Designing a nanobody against a transposase from Actinomycetota

How does a binder cover greasy side chains when charged ones sit right beside them? That was the problem posed by this site on a transposase from Actinomycetota. Its strands and loops mixed arginines and aspartates with methionine, tyrosine and isoleucine, and shutting water out of such a surface is costly unless the polar groups find new partners.

The target: MADATERQALAEMTEERGWTRRVTDRVDIYLRGAARIRVIWQGEEAISGGSRYHDDGMEQYTRDLATVKGWLTH

The starting nanobody: EVQLVESGGGLVQPGGSLRLSCAASGFTVSSSGNGWFRQAPGQEREFVAWISYRSGRTYYSDSAKGRFTISRDNAKNTVYLQMNSLKPEDTGVYFCAKMQIDPELEDFDDSWGQGTQVTVSS

Computed backbone of the complex, before any changes:
């Protein structure tokens, strides 16, 4: 069984929670209603930034992947 | 090339005020989201204030609400943070950032300045 990267695992986990993912090279944008979570990957195992928005307003910023996972599991 | 240069930091007593400036080049401040962030030693960089490029609306962290005001001057291509009623816990390096959050645009990376030190102590 092939191991999923952190990026792949997060995408799979969020899909079952109703998040839609927009993907570019190293950026994932997760959308659910008015919520938007932007994740900047450094490789496939670590992030260099994560930001959480409601509509067009920023609510929180982090460089901690565990924090981003918490946002996306809520 | 995108550059953000912060200035206006310094040493100030509790209750004092400072105005930070973020001079931008390589992009127009009205065409992207811009914000102020801060980092104390040993702490994670945290959100302080944000100005939306589409609406021009301003947003603040709970710790900044009522005390700080973000604004921009499009003619000078500069973003400001007015900080009033400063407290020792506001001490840290303050960073200006550009973040493109429009999923229809190709360049999604963040741009950061080098930071300006704010120290609030008696």

Every structure and binding outcome here came from computation, and none was measured. Residues are numbered sequentially along each chain, without an antibody scheme. Each mutant was built on the best binder so far, the reference, and compared with it.

Mutant 1. The swap was Asp110Val, in the binder's CDR3, where the aspartate formed a salt bridge with target Arg38 and rested against Ile40. With this swap, predicted binding suffered badly. The mutant could not be placed reliably on the target. Valine is similar in size but uncharged, so it probably left the arginine without a partner.

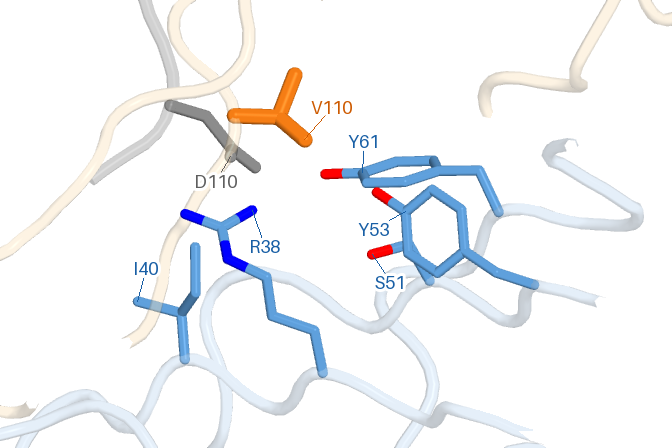
Asp110Val laid onto the reference pose, with the old side chain gray, the new one orange, and target residues including Arg38 and Ile40 blue. Throughout, dashed lines are the polar contacts of just the one model drawn; the text goes by what most predictions agree on, which may be fewer bonds.

Mutant 2. Gln100Tyr + Ile101Tyr + Asp109Tyr + Asp110Phe filled CDR3 with aromatic rings. The backbones of Gln100 and Ile101 had hydrogen-bonded to target Arg38 and Arg36, Ile101 had touched target Tyr53, and the aspartates had paired with target Arg26 and Arg38. This mutant was predicted to engage the target far less strongly than the reference did. No dependable pose emerged, and either lost charge or added bulk could have been responsible.

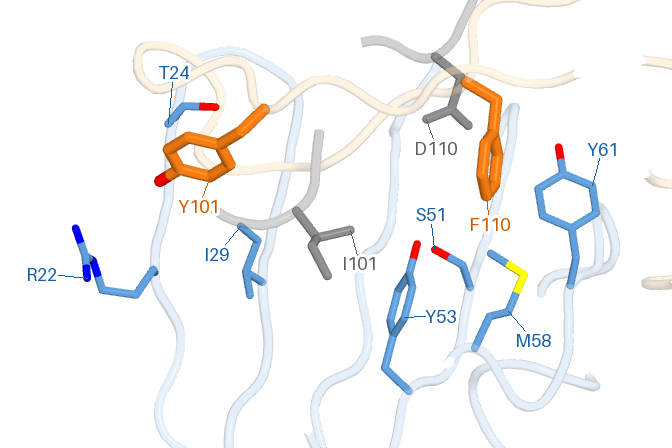
Ile101Tyr + Asp110Phe laid onto the reference pose, near target Ile29, Tyr53, Met58 and Tyr61.

Mutant 3. Ser55Thr + Met99Phe changed a CDR2 serine that hydrogen-bonded to target Asp56 and a CDR3 methionine that lay against target Met58 and Tyr61. For this mutant, binding was expected to be weaker than the reference's. The threonine only grazed Asp56, while the phenylalanine kept the methionine's partners. Binder Tyr53 gained contact with Asp56, but binder Glu44 and Tyr59 lost their hydrogen bonds, and binder Arg54 came near the like charge of target Arg36. Either swap might have shifted the binder's seating.

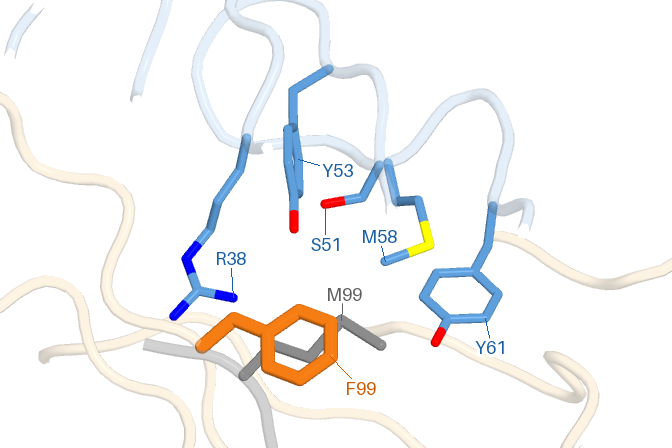
Met99Phe beside target Tyr53, Met58 and Tyr61.

Mutant 4. Phe108Leu replaced a CDR3 ring that covered target Thr24, Val27 and Ile29, at a position whose backbone hydrogen-bonded to target Arg38. For modelled binding to the target, the swap was beneficial, and this mutant became the reference. Leucine kept all those contacts, while binder Ile101 now leaned on Arg38 and binder Pro103 reached target Leu31. The smaller side chain may have let the loop settle closer.

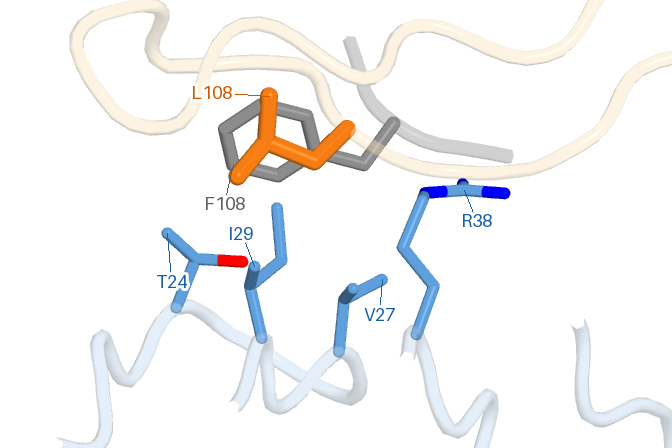
Phe108Leu with target Thr24, Val27, Ile29 and Arg38.

Mutant 5. Next came Trp50Met + Tyr59His + Ile101Trp + Leu105Ile. In CDR2, Trp50 had covered target Tyr53, Gly57 and Met58 and hydrogen-bonded to the backbone of Asp56, a residue that Tyr59 also bonded to. In CDR3, Ile101 had nestled among target Arg38, Tyr53 and Asp56, while Leu105 merely brushed target Arg22. In terms of predicted binding, these swaps made the binder far inferior to the reference. With no trustworthy pose, we could only suspect that removing a large ring in one place and adding one in another spoiled the fit around target Tyr53.

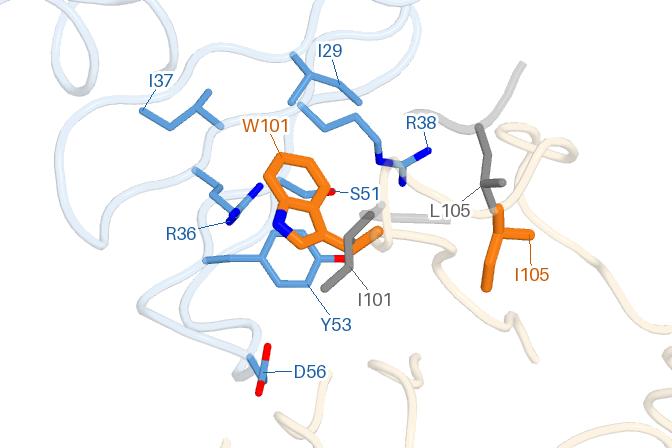
Ile101Trp + Leu105Ile with target Arg36, Arg38, Tyr53 and Asp56.

Mutant 6. Trp50Phe + Asp110Tyr altered the tryptophan over target Tyr53, Gly57 and Met58, and the aspartate paired with target Arg38. Here computed binding suffered severely, and the model found no convincing placement. Phenylalanine cannot donate the indole's hydrogen bond and tyrosine carries no charge, so both swaps were plausible causes.

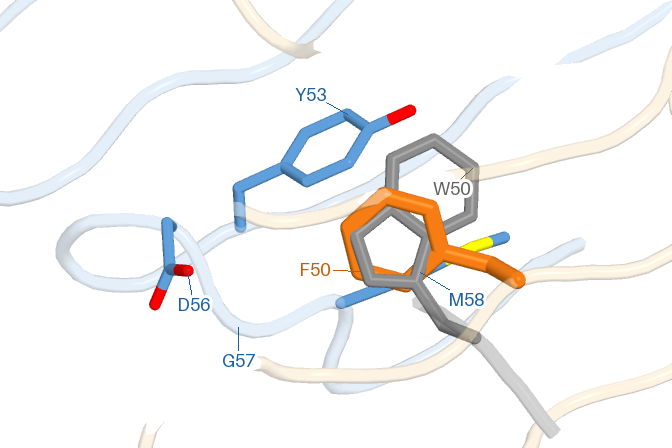
Trp50Phe with target Tyr53, Asp56, Gly57 and Met58.

Mutant 7. Ser52Arg + Tyr59Phe + Ile101Lys + Leu105Phe mostly concerned the surroundings of target Asp56. Binder Ser52 and Tyr59 had hydrogen-bonded to it and Ile101 had touched it, while Leu105 lay near target Arg22. The mutant was predicted to engage the target much less strongly than the reference did. Its pose was uncertain. Positive charges might seem natural partners for an aspartate, but these long side chains perhaps could not replace well-placed hydroxyls, particularly with target arginines nearby.

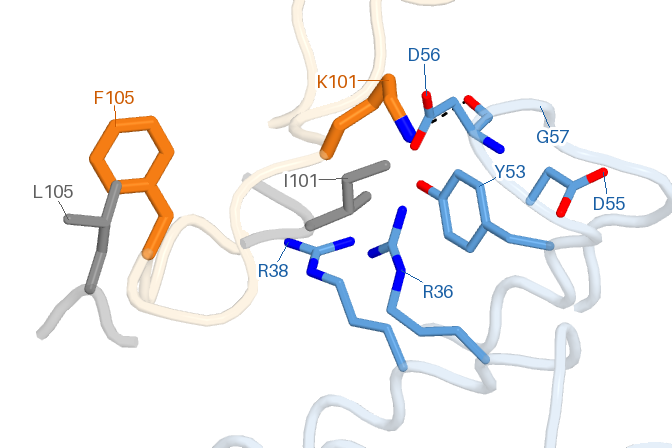
Ile101Lys + Leu105Phe with target Arg36, Arg38, Tyr53 and Asp56.

Mutant 8. Ile101Gln changed only the isoleucine that sat against target Arg38, Tyr53 and Asp56 and bonded through its backbone to target Arg36. For this mutant, expected binding was about on par with that of the reference, which stayed in place. Glutamine gave up those contacts and hydrogen-bonded to the backbone of Asp56 instead. The new polar contact may have roughly repaid the loss.

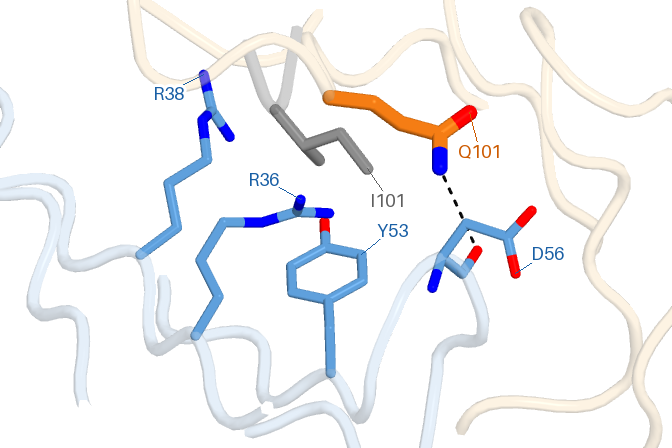
Ile101Gln among target Arg36, Arg38, Tyr53 and Asp56.

Mutant 9. Leu108Phe + Asp109Glu changed the leucine on target Thr24, Val27 and Ile29 and lengthened the acid paired with target Arg26. For predicted binding, the combination was detrimental. Glutamate kept the salt bridge and also lay along Arg26, but the phenylalanine retained only its backbone bond to target Arg38, and binder Ile101 lost its bond to target Arg36. Given mutant 4, the phenylalanine was the likelier cause.

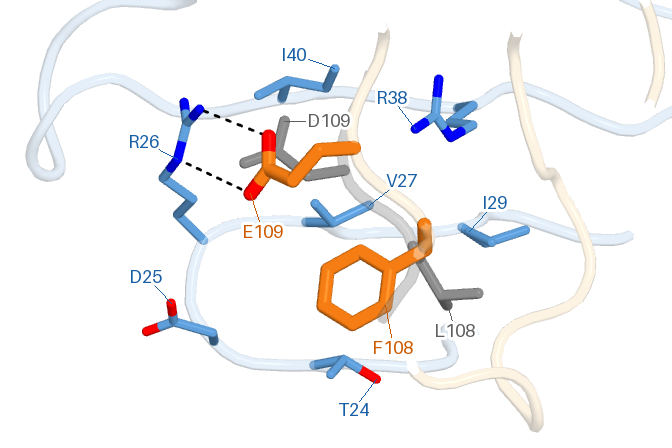
Leu108Phe + Asp109Glu with target Thr24, Arg26, Val27, Ile29 and Arg38.

Mutant 10. Met99Phe now came alone, at the methionine resting on target Met58 and Tyr61. In terms of modelled binding, it made the binder far inferior to the reference. The ring still touched both residues, and binder Phe47 lost contact with target Glu59, which hardly explained so large a drop. Perhaps this spot needed a flexible chain that could mould itself to its neighbours.

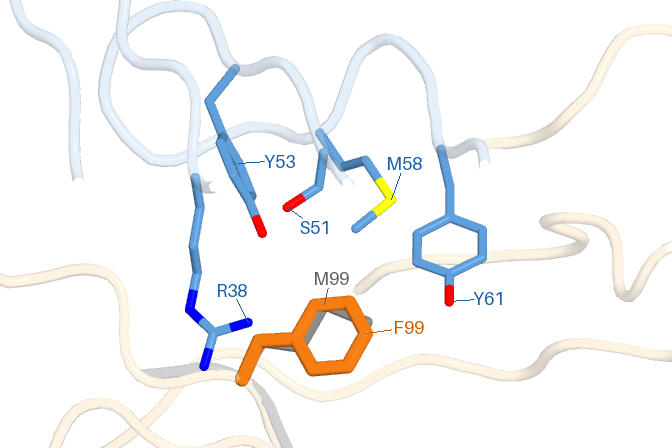
Met99Phe with target Arg38, Tyr53, Met58 and Tyr61.

Mutant 11. Asn34Met + Glu104Asp involved a CDR1 asparagine with no lasting target contact and a CDR3 glutamate that only skimmed target Arg22. With these swaps, predicted binding improved, and both passed into the new reference. The shorter acid formed a salt bridge with Arg22, although binder Met99, Pro103 and Leu108 lost contact with target Met58, Leu31 and Ile29, respectively. The bridge was an attractive explanation, but Met34, though still without a steady target contact, might have helped from within the nanobody.

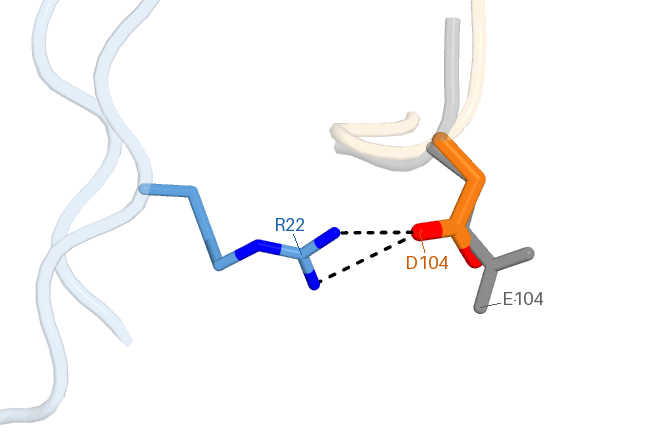
Glu104Asp beside target Arg22.

Mutant 12. Ser52Lys + Tyr59Phe + Asp109Ile + Asp110Leu replaced hydroxyls that bonded to target Asp56 and acids that paired with target Arg26 and Arg38. In the computation, this mutant engaged the target far less strongly than the reference did. It had no credible pose. Charged groups across the site probably lost their partners together, though no single swap could be blamed.

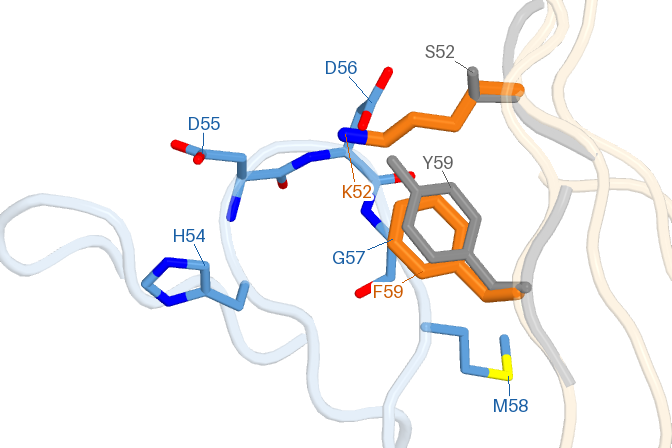
Ser52Lys + Tyr59Phe laid onto the reference pose, near target Asp55, Asp56 and Gly57.

Mutant 13. Leu108Ile + Asp110Arg changed the leucine against target Thr24 and Val27 and the aspartate that met target Arg38 and Ile40. For this mutant, binding was expected to be much weaker than the reference's. The model could not settle on a complex. Charge reversal presumably set one arginine against another, and any effect of the isoleucine could not be separated out.

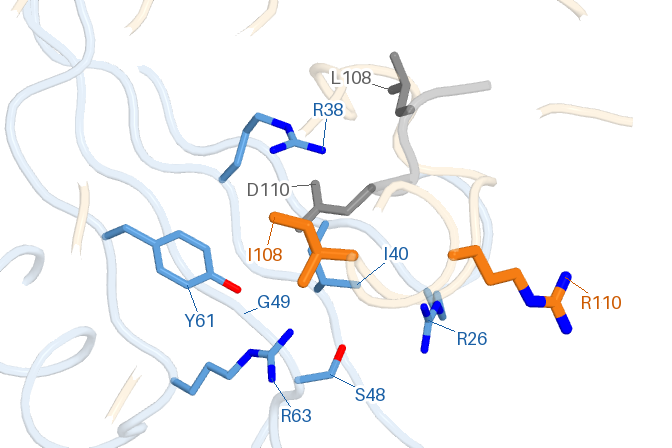
Leu108Ile + Asp110Arg laid onto the reference pose, near target Arg26, Arg38 and Ile40.

Mutant 14. Trp50Tyr + Pro103Lys replaced the tryptophan spanning target Tyr53, Gly57 and Met58 and a CDR3 proline then resting on target Arg22 and Ile29. For computed binding, the pair was highly detrimental, and the pose was too uncertain to read. Tyrosine may have covered too little surface, while lysine could have loosened the loop and brought positive charge toward Arg22.

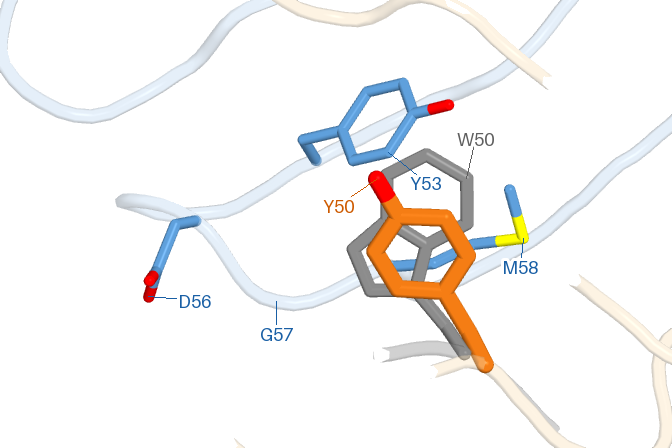
Trp50Tyr with target Tyr53, Asp56, Gly57 and Met58.

Mutant 15. The swaps were Tyr53Ala + Asp104Asn + Leu108His + Asp109Glu. The binder's own Tyr53, in CDR2, had no persistent target contact. Asp104 and Asp109 had paired with target Arg22 and Arg26, and Leu108 had touched target Thr24 and Val27. In terms of predicted binding, this set made the binder superior to the reference, which it replaced. Asn104 hydrogen-bonded to Arg22, and His108 kept the leucine's contacts while also reaching target Ile29. Glu109 lay along Arg26 and held the salt bridge, despite approaching target Asp25. Binder Pro103 regained target Leu31, and target Asp56 traded its hydrogen bond from binder Ser55 for a salt bridge with binder Arg57. The fuller packing and the new bridge may both have helped, but no one swap could take the credit.

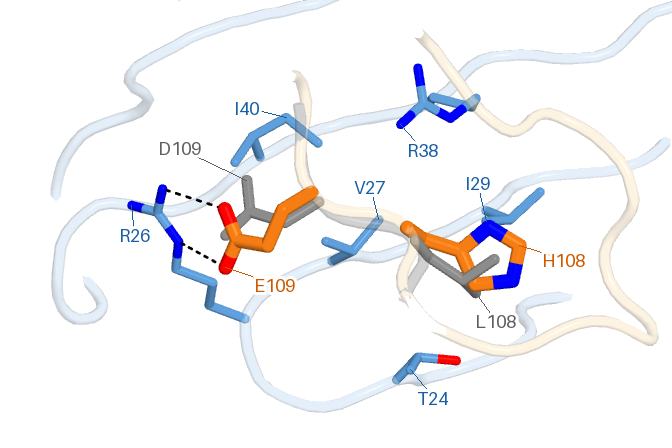
Leu108His + Asp109Glu with target Thr24, Arg26, Val27 and Ile29.

Mutant 16. Ser52Lys + Tyr59Asn + Met99Phe + Pro103Trp changed the hydroxyls bonded to target Asp56, the methionine on target Tyr61, and the proline on target Ile29 and Leu31. With this set, predicted binding suffered greatly. Lys52 touched Asp56 without a hydrogen bond, and Asn59 scarcely reached the target. Phe99 met target Met58 and Tyr61, and Trp103 met target Ile29 and Arg36, but binder Arg57 lost its salt bridge and Ile101 lost its hold on Arg36. The frayed network around Asp56 probably mattered, and Met99Phe had already been unfavorable alone.

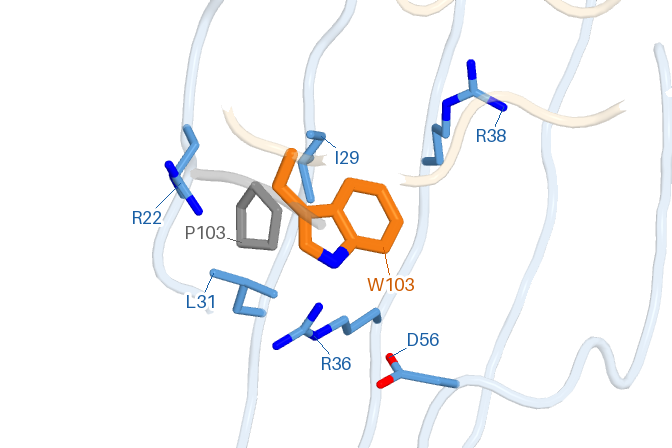
Pro103Trp with target Arg22, Ile29, Leu31 and Arg36.

The best design overall was mutant 15, which differed from the start by Asn34Met + Tyr53Ala + Glu104Asn + Phe108His + Asp109Glu. It was predicted to bind far better than the starting nanobody, with a confidently modelled interface.

Its sequence: EVQLVESGGGLVQPGGSLRLSCAASGFTVSSSGMGWFRQAPGQEREFVAWISARSGRTYYSDSAKGRFTISRDNAKNTVYLQMNSLKPEDTGVYFCAKMQIDPNLEDHEDSWGQGTQVTVSS

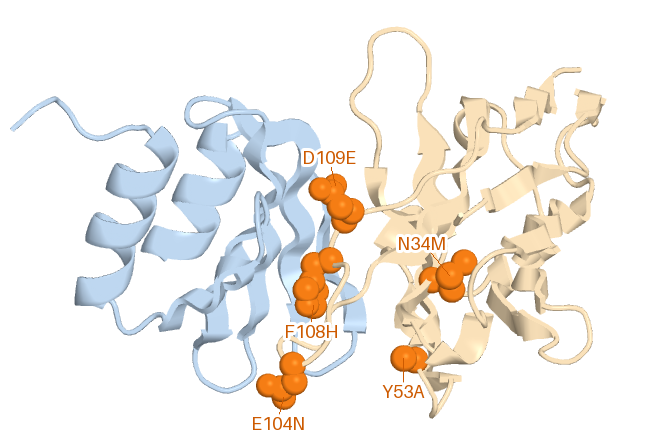
The whole final complex, with the target pale blue, the binder pale orange, and side chains that differ from the start as orange spheres.

So what did this target want? In CDR3, the predictions favored acids facing the target's arginines: aspartate at binder position 110 for Arg38, which had the most direct support, and aspartate or glutamate at 109 for Arg26. They favored a short polar residue at 104 for target Arg22, leucine or histidine at 108 on the patch around target Val27, and flexible methionine at 99 against target Tyr61. Position 101 accepted isoleucine or glutamine.

Elsewhere, the favored designs kept binder Trp50 over target Tyr53 and Met58, the hydroxyls of binder Ser52 and Tyr59 on target Asp56, and the compact binder Pro103, although these were only ever changed alongside other residues. Framework Phe37, Phe47 and Trp112, never varied, supplied aromatic cover around target Met58 and Tyr61. The predictions argued against removing or reversing the charge at 110, against phenylalanine at 99 or 108, and against combinations that stripped target Asp56 of its hydrogen bonds or put large rings or positive charges at 101 and 103.